Researcher: The target is a ToxN/AbiQ family toxin from a type III toxin-antitoxin system of Bacillota: MNLPQNDYQILRLTEHFYNAYPDPPYREVLKKNQRAYNCLLFQTHYDFFICIPYRTEIHHPYAFHFSKTKRSKAHKSGLDYSKIIIITKTNYLDSTDAIVDKDEYNETMINLERIKKDALYYVEEYMECMNGKRKLHKKMFDRKYGFSTLQYFHKELGIEGLKQT

The starting design is an 88-residue minibinder: MTLEEVAERLAELVKEDDVDIREWVRLLRRGARLVKRDPEEAERLIRENKNPVVVFQLKMVVAVAKGRGNLYQFYVLGKKLEKEMRAR

Co-folded model of the target and the binder:
């Protein structure tokens, strides 16, 4: 069963976004144009959208793993924090044809506060590592963030020109 | 900036083909603080301002001040209203 198309939390990335982030060099960006993202409404102290992709085959812990959906039992489905997209331009988002299976939407909404908290923590830890407020052991940082899309959004995150030392 | 100036700037932002979310969110936050400081002024502006796009932005800022609404929905609806008013 498909969700209504006007659920403004479930969005897709537009062709304008994919044109700005081609592979190469943006290898870690998920490339399926119709992929749905749970885009957090950002009424906190940040001024960007945190867009978390729905996907299958998540084989790492940096995600919210579904446990009560059709795809969770067979395909390791969830919301992958390591593939978060940071959006500061409205032209990169579209609510049209952004479709999520009803069971995945329902599990998302039941757990939305946990997902928000964990997604924010993933992004904030990265930013704090870049600006020197937090230090992870190099091997841990590389494991957690080495294949993360966050490396592509330093300008949007306000950490341009910074790296963990 | 006054609350009216914030709403006017928000109304100008939605005319742009691609809106900078950073500027938009910063204006919304400033507006929300001004609404909390003087909610009677917010109500007066909503009643008296003659520009329907500015009035929509004021209503959006009030909703944000109350911790309500969907920000992307507000952007889409505000842009749609502005487009309709320009087409007349």
């Amino acid at each position: 069963m498909n969700l209504p198309q006007n659920d403004y939390q479930i969005l897709r990335l537009t062709e304008h976004f994919y044109n700005a982030y081609p592979d190469p060099p943006y290898r870690e960006v998920l490339k399926k144009n119709q992929r749905a993202y749970n885009c957090l409404l950002f009424q906190t102290h940040y001024d960007f959208f945190i867009c978390i992709p729905y996907r299958t085959e998540i084989h790492h812990p940096y995600a919210f793993h579904f446990s009560k959906t059709k795809r969770s039992k067979a395909h390791k489905s969830g919301l992958d924090y390591s593939k978060i997209i940071i959006i500061t331009k409205t032209n990169y988002l579209d609510s049209t044809d952004a479709i999520v299976d009803k069971d995945e939407y329902n599990e998302t909404m039941i757990n939305l506060e946990r997902i928000k908290k964990d997604a924010l923590y993933y992004v904030e830890e990265y930013m704090e590592c870049m600006n020197g407020k937090r230090k992870l052991h190099k091997k841990m940082f590389d494991r957690k963030y080495g294949f993360s899309t966050l490396q592509y959004f330093h300008k949007e995150l306000g950490i341009e020109g910074l790296k963990q030392t | 900036m006054t609350l009216e100036e914030v709403a006017e700037r928000l109304a100008e932002l939605v005319k742009e083909d691609d809106v900078d979310i950073r500027e938009w969110v910063r204006l919304l936050r400033r507006g929300a603080r001004l609404v909390k400081r003087d909610p009677e002024e917010a109500e007066r502006l909503i009643r008296e301002n003659k520009n329907p796009v500015v009035v929509f932005q004021l209503k959006m800022v009030v909703a944000v001040a109350k911790g309500r609404g969907n920000l992307y929905q507000f952007y889409v609806l505000g842009k749609k209203l502005e487009k309709e008013m320009r087409a007349r």

Where do they meet?

Modeller: The binder's second helix and preceding loop lie against target Asp47, Phe49 and the stretch from Ile87 to Asn91. Its fifth helix reaches target Leu11, Thr90 and Leu93. All structures and binding effects here are predicted, not measured.

Researcher: The first round changes binder Leu28 to Val and Leu71 to Ala. What happens?

Modeller: Leu28 has no stable target contact, while Leu71 grazes target Leu41 and Phe42. The calculation favors the pair, making this the incumbent, the design to beat. Ala71's backbone hydrogen-bonds to target Gln43, and nearby binder residues gain bonds to target Asn6, Gln9 and Gln43. A smaller side chain may let this region settle closer, though neither mutation is tested alone.

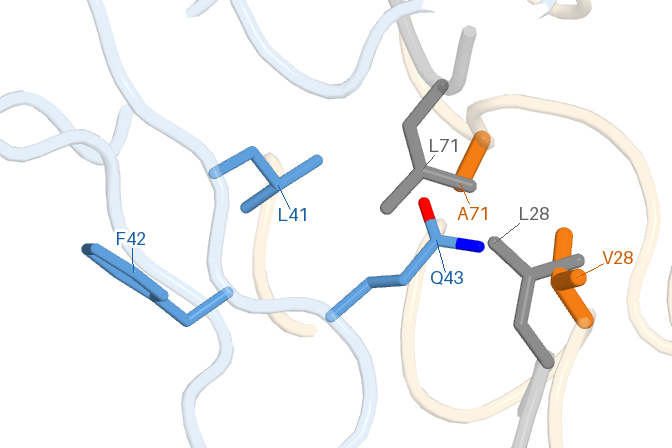
Leu71 to Ala and Leu28 to Val, with old side chains gray, new ones orange, and target Leu41, Phe42 and Gln43 blue. Only one of the repeated predictions is pictured each time, with dashes for its possible hydrogen bonds; only those that persist from model to model count as bonds in the text.

Researcher: What about Tyr72 to Trp with Phe74 to Met?

Modeller: Tyr72 rests against target Leu11, Phe49 and Leu93, and Phe74 against target Leu3 and Pro4. This pair is favored and carried forward. Met74 makes no lasting contact, but Trp72 keeps tyrosine's partners and adds target Gln9 and Thr90. Its larger ring plausibly covers this partly hydrophobic patch better.

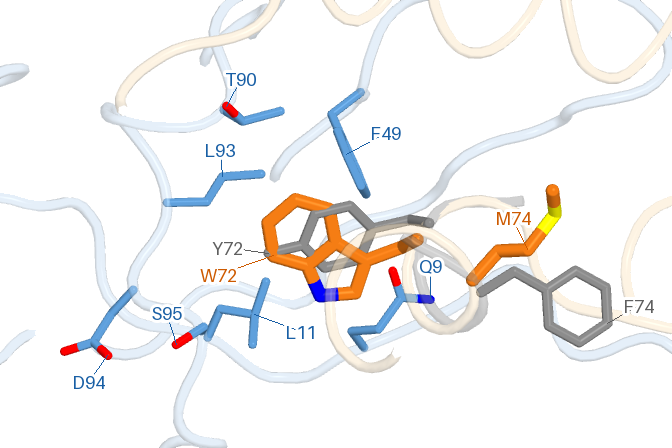
Tyr72 to Trp and Phe74 to Met, with target Gln9, Leu11, Phe49, Thr90 and Leu93.

Researcher: And Gly67 to Thr?

Modeller: Gly67 sits in a loop without engaging the target. The calculation is essentially indifferent, so the incumbent stays. Threonine only brushes target Gln5, probably too lightly to matter.

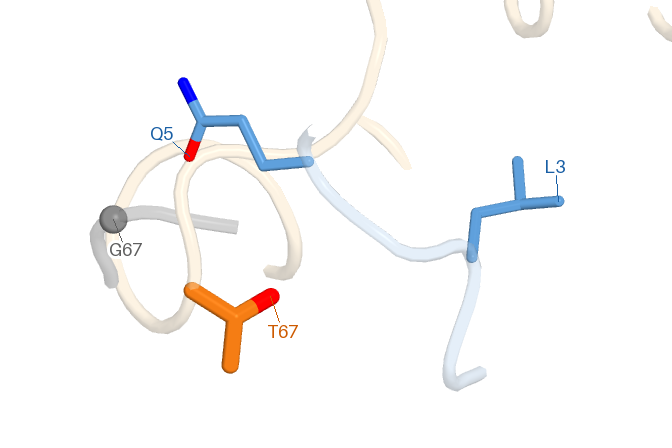
Gly67 to Thr, with target Leu3 and Gln5.

Researcher: How do Asp20 to Leu and Arg29 to Tyr fare?

Modeller: Asp20 grazes target Thr88. Arg29 hydrogen-bonds to the target backbone at Gln43 and Tyr46 and leans on Thr44. The pair is strongly disfavored. Leu20 remains marginal, while Tyr29 trades those bonds for contact with target Pro4. Losing arginine's reach toward backbone carbonyls is a likely cost.

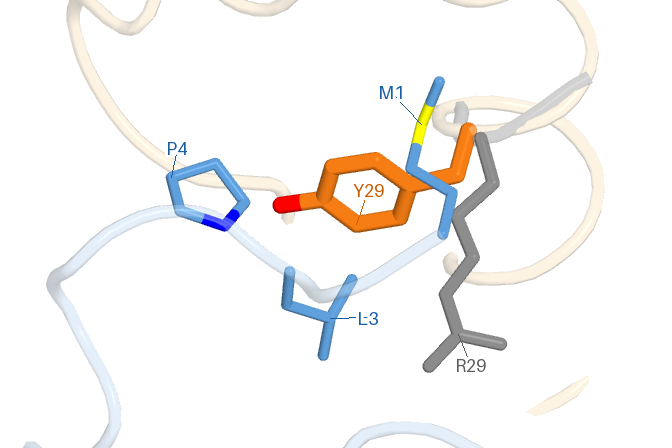
Arg29 to Tyr, with the old binder overlaid on the new pose near target Met1, Leu3 and Pro4.

Researcher: What of Arg22 to Glu with Arg68 to Met?

Modeller: Arg22 lies against target Asp47 and Thr88, whereas loop residue Arg68 has no regular partner. The calculation heavily disfavors this variant. Met68 stays unengaged, and Glu22 puts a negative charge beside target Asp47, suggesting repulsion.

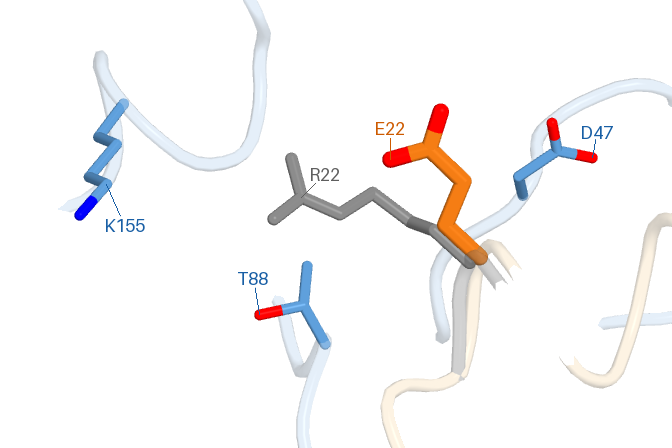
Arg22 to Glu, with target Asp47, Thr88 and Lys155.

Researcher: And Val19 to Ser?

Modeller: Val19, in the loop before the second helix, packs against target Thr90 and bonds to it through its backbone. Serine is strongly disfavored. It keeps those bonds but loses the packing, and binder Asp18 loses its bonds to the target backbone. Valine's branched, nonpolar side chain may hold the loop in place.

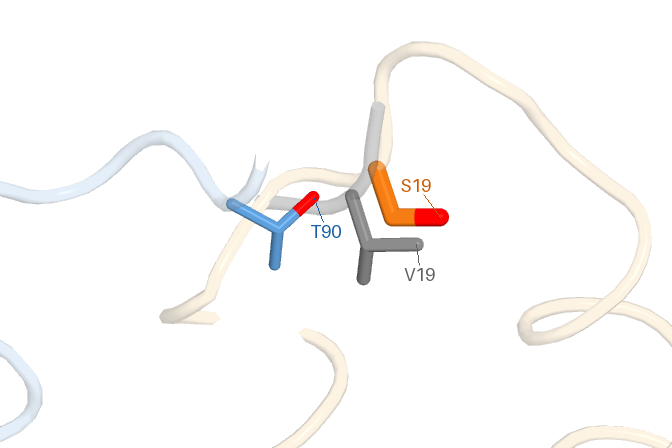
Val19 to Ser, with target Thr90.

Researcher: This round pairs Arg26 to Asn with Gly69 to His. What follows?

Modeller: Arg26 forms a salt bridge with target Asp47, and Gly69's backbone bonds to target Gln43. The calculation disfavors the pair. Asn26 offers Asp47 only a neutral hydrogen bond, and His69 lets go of the target. Either loss could be responsible.

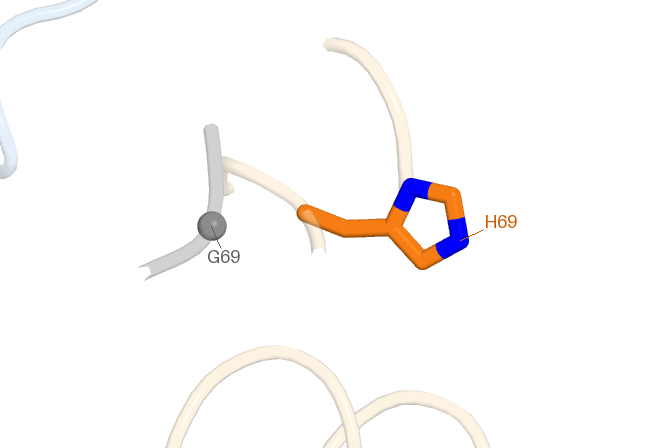
Gly69 to His, with no target residue near enough to draw.

Researcher: What does Arg29 to Pro do?

Modeller: Arg29 reaches from the second helix to the target backbone at Gln43 and Tyr46. Proline is sharply disfavored. It makes no stable target contact, and binder Ile21 slips off target Phe49. Proline cannot donate hydrogen bonds and may also distort the helix.

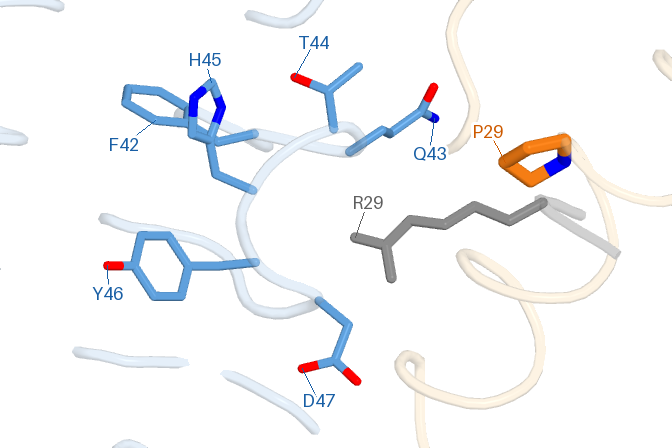
Arg29 to Pro, with the target loop from Phe42 to Asp47.

Researcher: And Arg22 to Ser with Val76 to Leu?

Modeller: Arg22 touches target Asp47 and Thr88, and Val76, in the fifth helix, touches target Ser95. The combination is strongly disfavored. Leu76 keeps its partner, but Ser22 loses Thr88. Glutamate loses it too, so arginine's length may matter alongside its charge, although both rounds include another mutation.

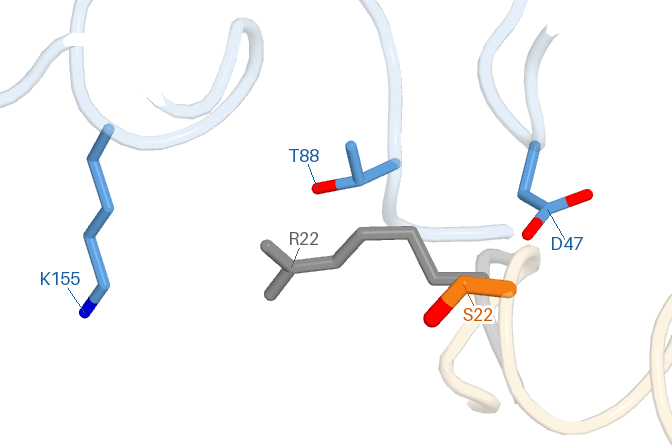
Arg22 to Ser, with target Asp47, Thr88 and Lys155.

Researcher: What about Met60 to Val?

Modeller: Met60, in the fourth helix, has no persistent target contact. Valine is favored by the calculation and joins the incumbent. It has no target partner either, but binder Trp24 now meets target Leu41 and Phe42, and binder Arg22 bonds to the backbone of target Glu156, while bonds to target Gln43 disappear. Direct contacts cannot explain this outcome; repacking within the binder might.

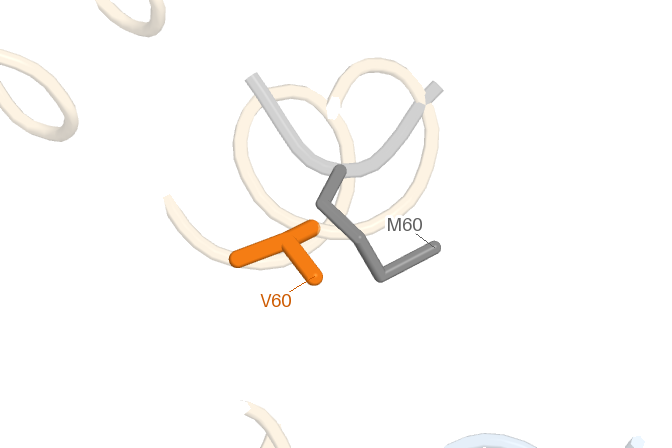
Met60 to Val, with no target residue near enough to draw.

Researcher: How about Asp18 to Asn with Trp72 to Asn?

Modeller: Asp18 forms a salt bridge with target Lys89 and hydrogen-bonds to target Thr90 and Asn91. Trp72 covers the patch around target Leu11, Phe49 and Leu93. The calculation strongly disfavors the pair and gives no reliable binding arrangement. Removing both a charge and a large ring may cost too much, but their shares cannot be separated.

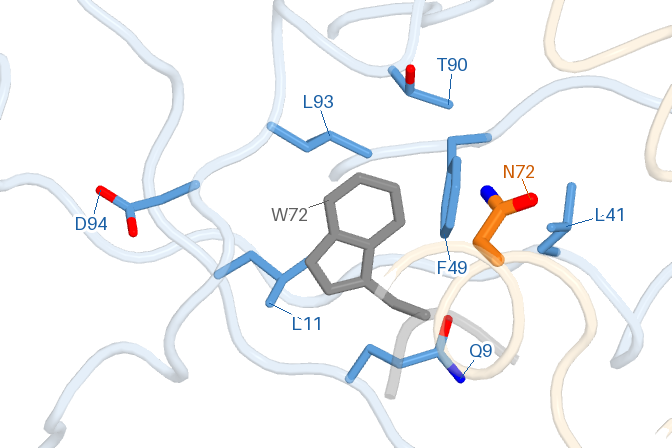
Trp72 to Asn, overlaid on the earlier design's pose near target Leu11, Phe49, Thr90 and Leu93.

Researcher: And Trp72 to Tyr alone?

Modeller: Beyond that hydrophobic patch, Trp72 touches target Gln9, Thr90, Asp94 and Ser95, and bonds to Asp94's backbone. Reverting is heavily disfavored. Tyrosine keeps the patch and Gln9 but loses the rest. This isolates tryptophan's contribution, probably from its broader ring and its NH donor.

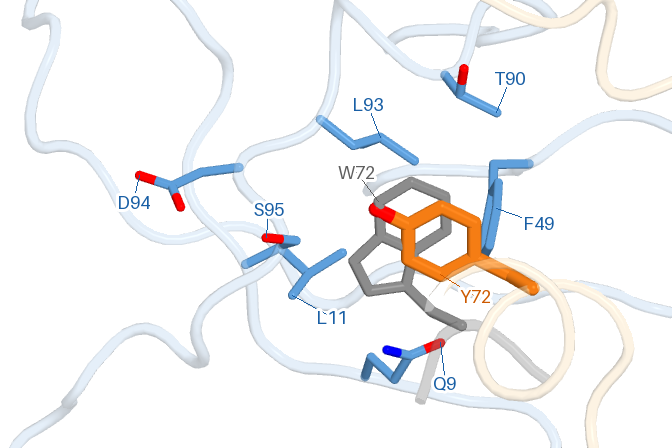
Trp72 to Tyr, with target Leu11, Phe49, Thr90, Leu93, Asp94 and Ser95.

Researcher: What happens with Ile21 to Tyr?

Modeller: Ile21 nestles among target Leu41, Phe49 and Ile87 through Thr90, with a backbone bond to Thr88. The calculation disfavors tyrosine by a wide margin. The bond survives, but packing against target Ile87, Thr88 and Lys89 goes. The long, flat ring seems a poor fit for this hollow.

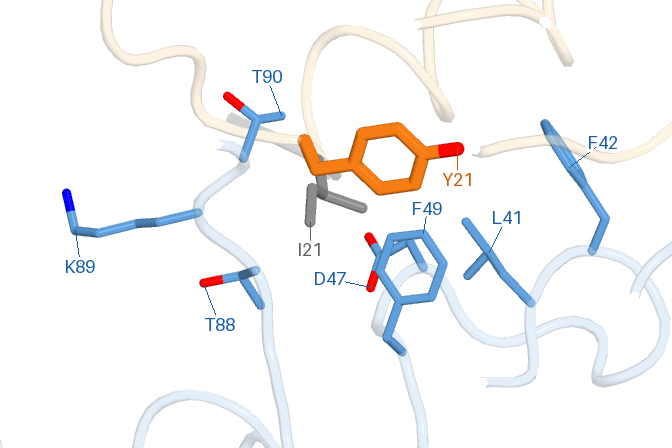
Ile21 to Tyr, with target Leu41, Phe49, Thr88, Lys89 and Thr90.

Researcher: And Val19 to Tyr with Trp24 to Met?

Modeller: Val19 sits on target Thr90, and Trp24 on target Leu41 and Phe42. Together the mutations are strongly disfavored. Tyr19 keeps valine's contacts, but Met24 disengages, and binder Asp18 loses its bonds to the target backbone, as with Ser19. A shifted loop, lost aromatic packing or both could explain it.

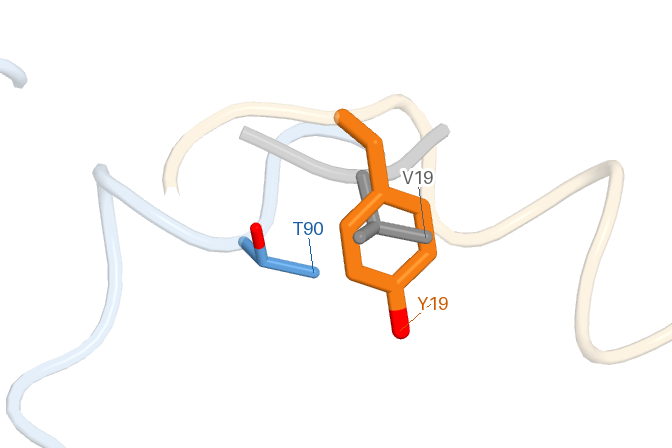
Val19 to Tyr, with target Thr90.

Researcher: What about Val25 to Leu with Trp72 to Phe?

Modeller: Val25 touches target Leu41, Phe42 and Asp47, while Trp72 spans its patch and bonds to target Asp94. This variant is heavily disfavored. Leu25 loses target Phe42, and Phe72 keeps most of the packing but loses Asp94. Phenylalanine's lack of a side-chain donor and leucine's extra bulk may both contribute.

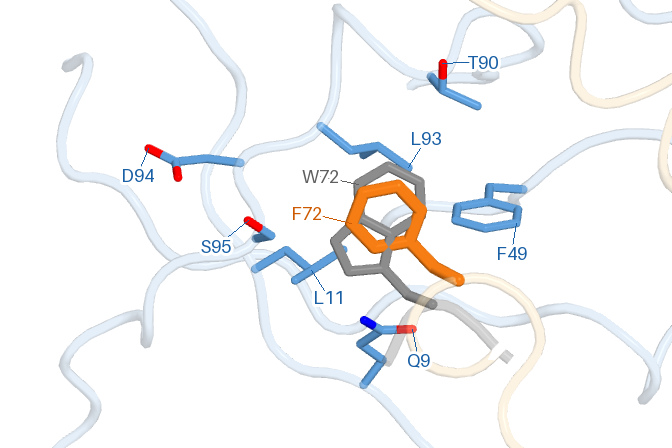
Trp72 to Phe, with target Leu11, Phe49, Leu93 and Asp94.

Researcher: Which design comes out best overall?

Modeller: The one carrying Leu28 to Val, Met60 to Val, Leu71 to Ala, Tyr72 to Trp and Phe74 to Met. The calculation strongly favors it over the start: MTLEEVAERLAELVKEDDVDIREWVRLVRRGARLVKRDPEEAERLIRENKNPVVVFQLKVVVAVAKGRGNAWQMYVLGKKLEKEMRAR

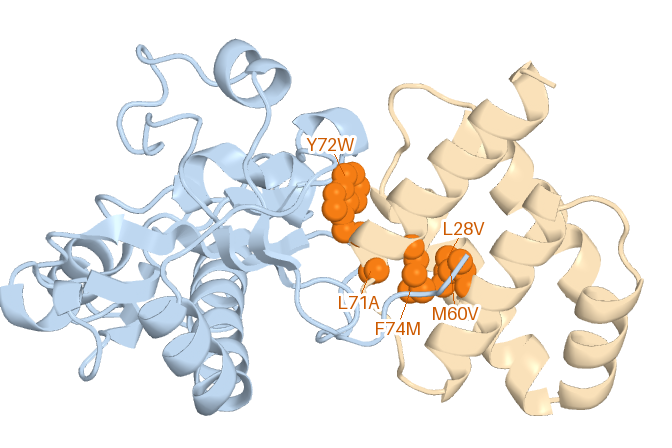
The final complex, with the target pale blue, the binder pale orange and side chains that differ from the start as orange spheres.

Researcher: So what does this target want from a binder?

Modeller: The predictions favor tryptophan at binder position 72, covering target Leu11, Phe49 and Leu93 and bonding to Asp94's backbone. They favor branched, nonpolar Val19 and Ile21 near target Thr90, and Arg29 donating bonds to the target loop around Tyr46. Away from the contacts, they prefer valine to methionine at binder position 60.

Paired mutations give less certain support to binder Asp18 opposite target Lys89, Arg22 and Arg26 near target Asp47, and Trp24, Val25 and a small Ala71 against target Phe42. The predictions argue against negative charge at binder position 22, proline at 29, serine at 19, tyrosine at 21 and smaller side chains at 72.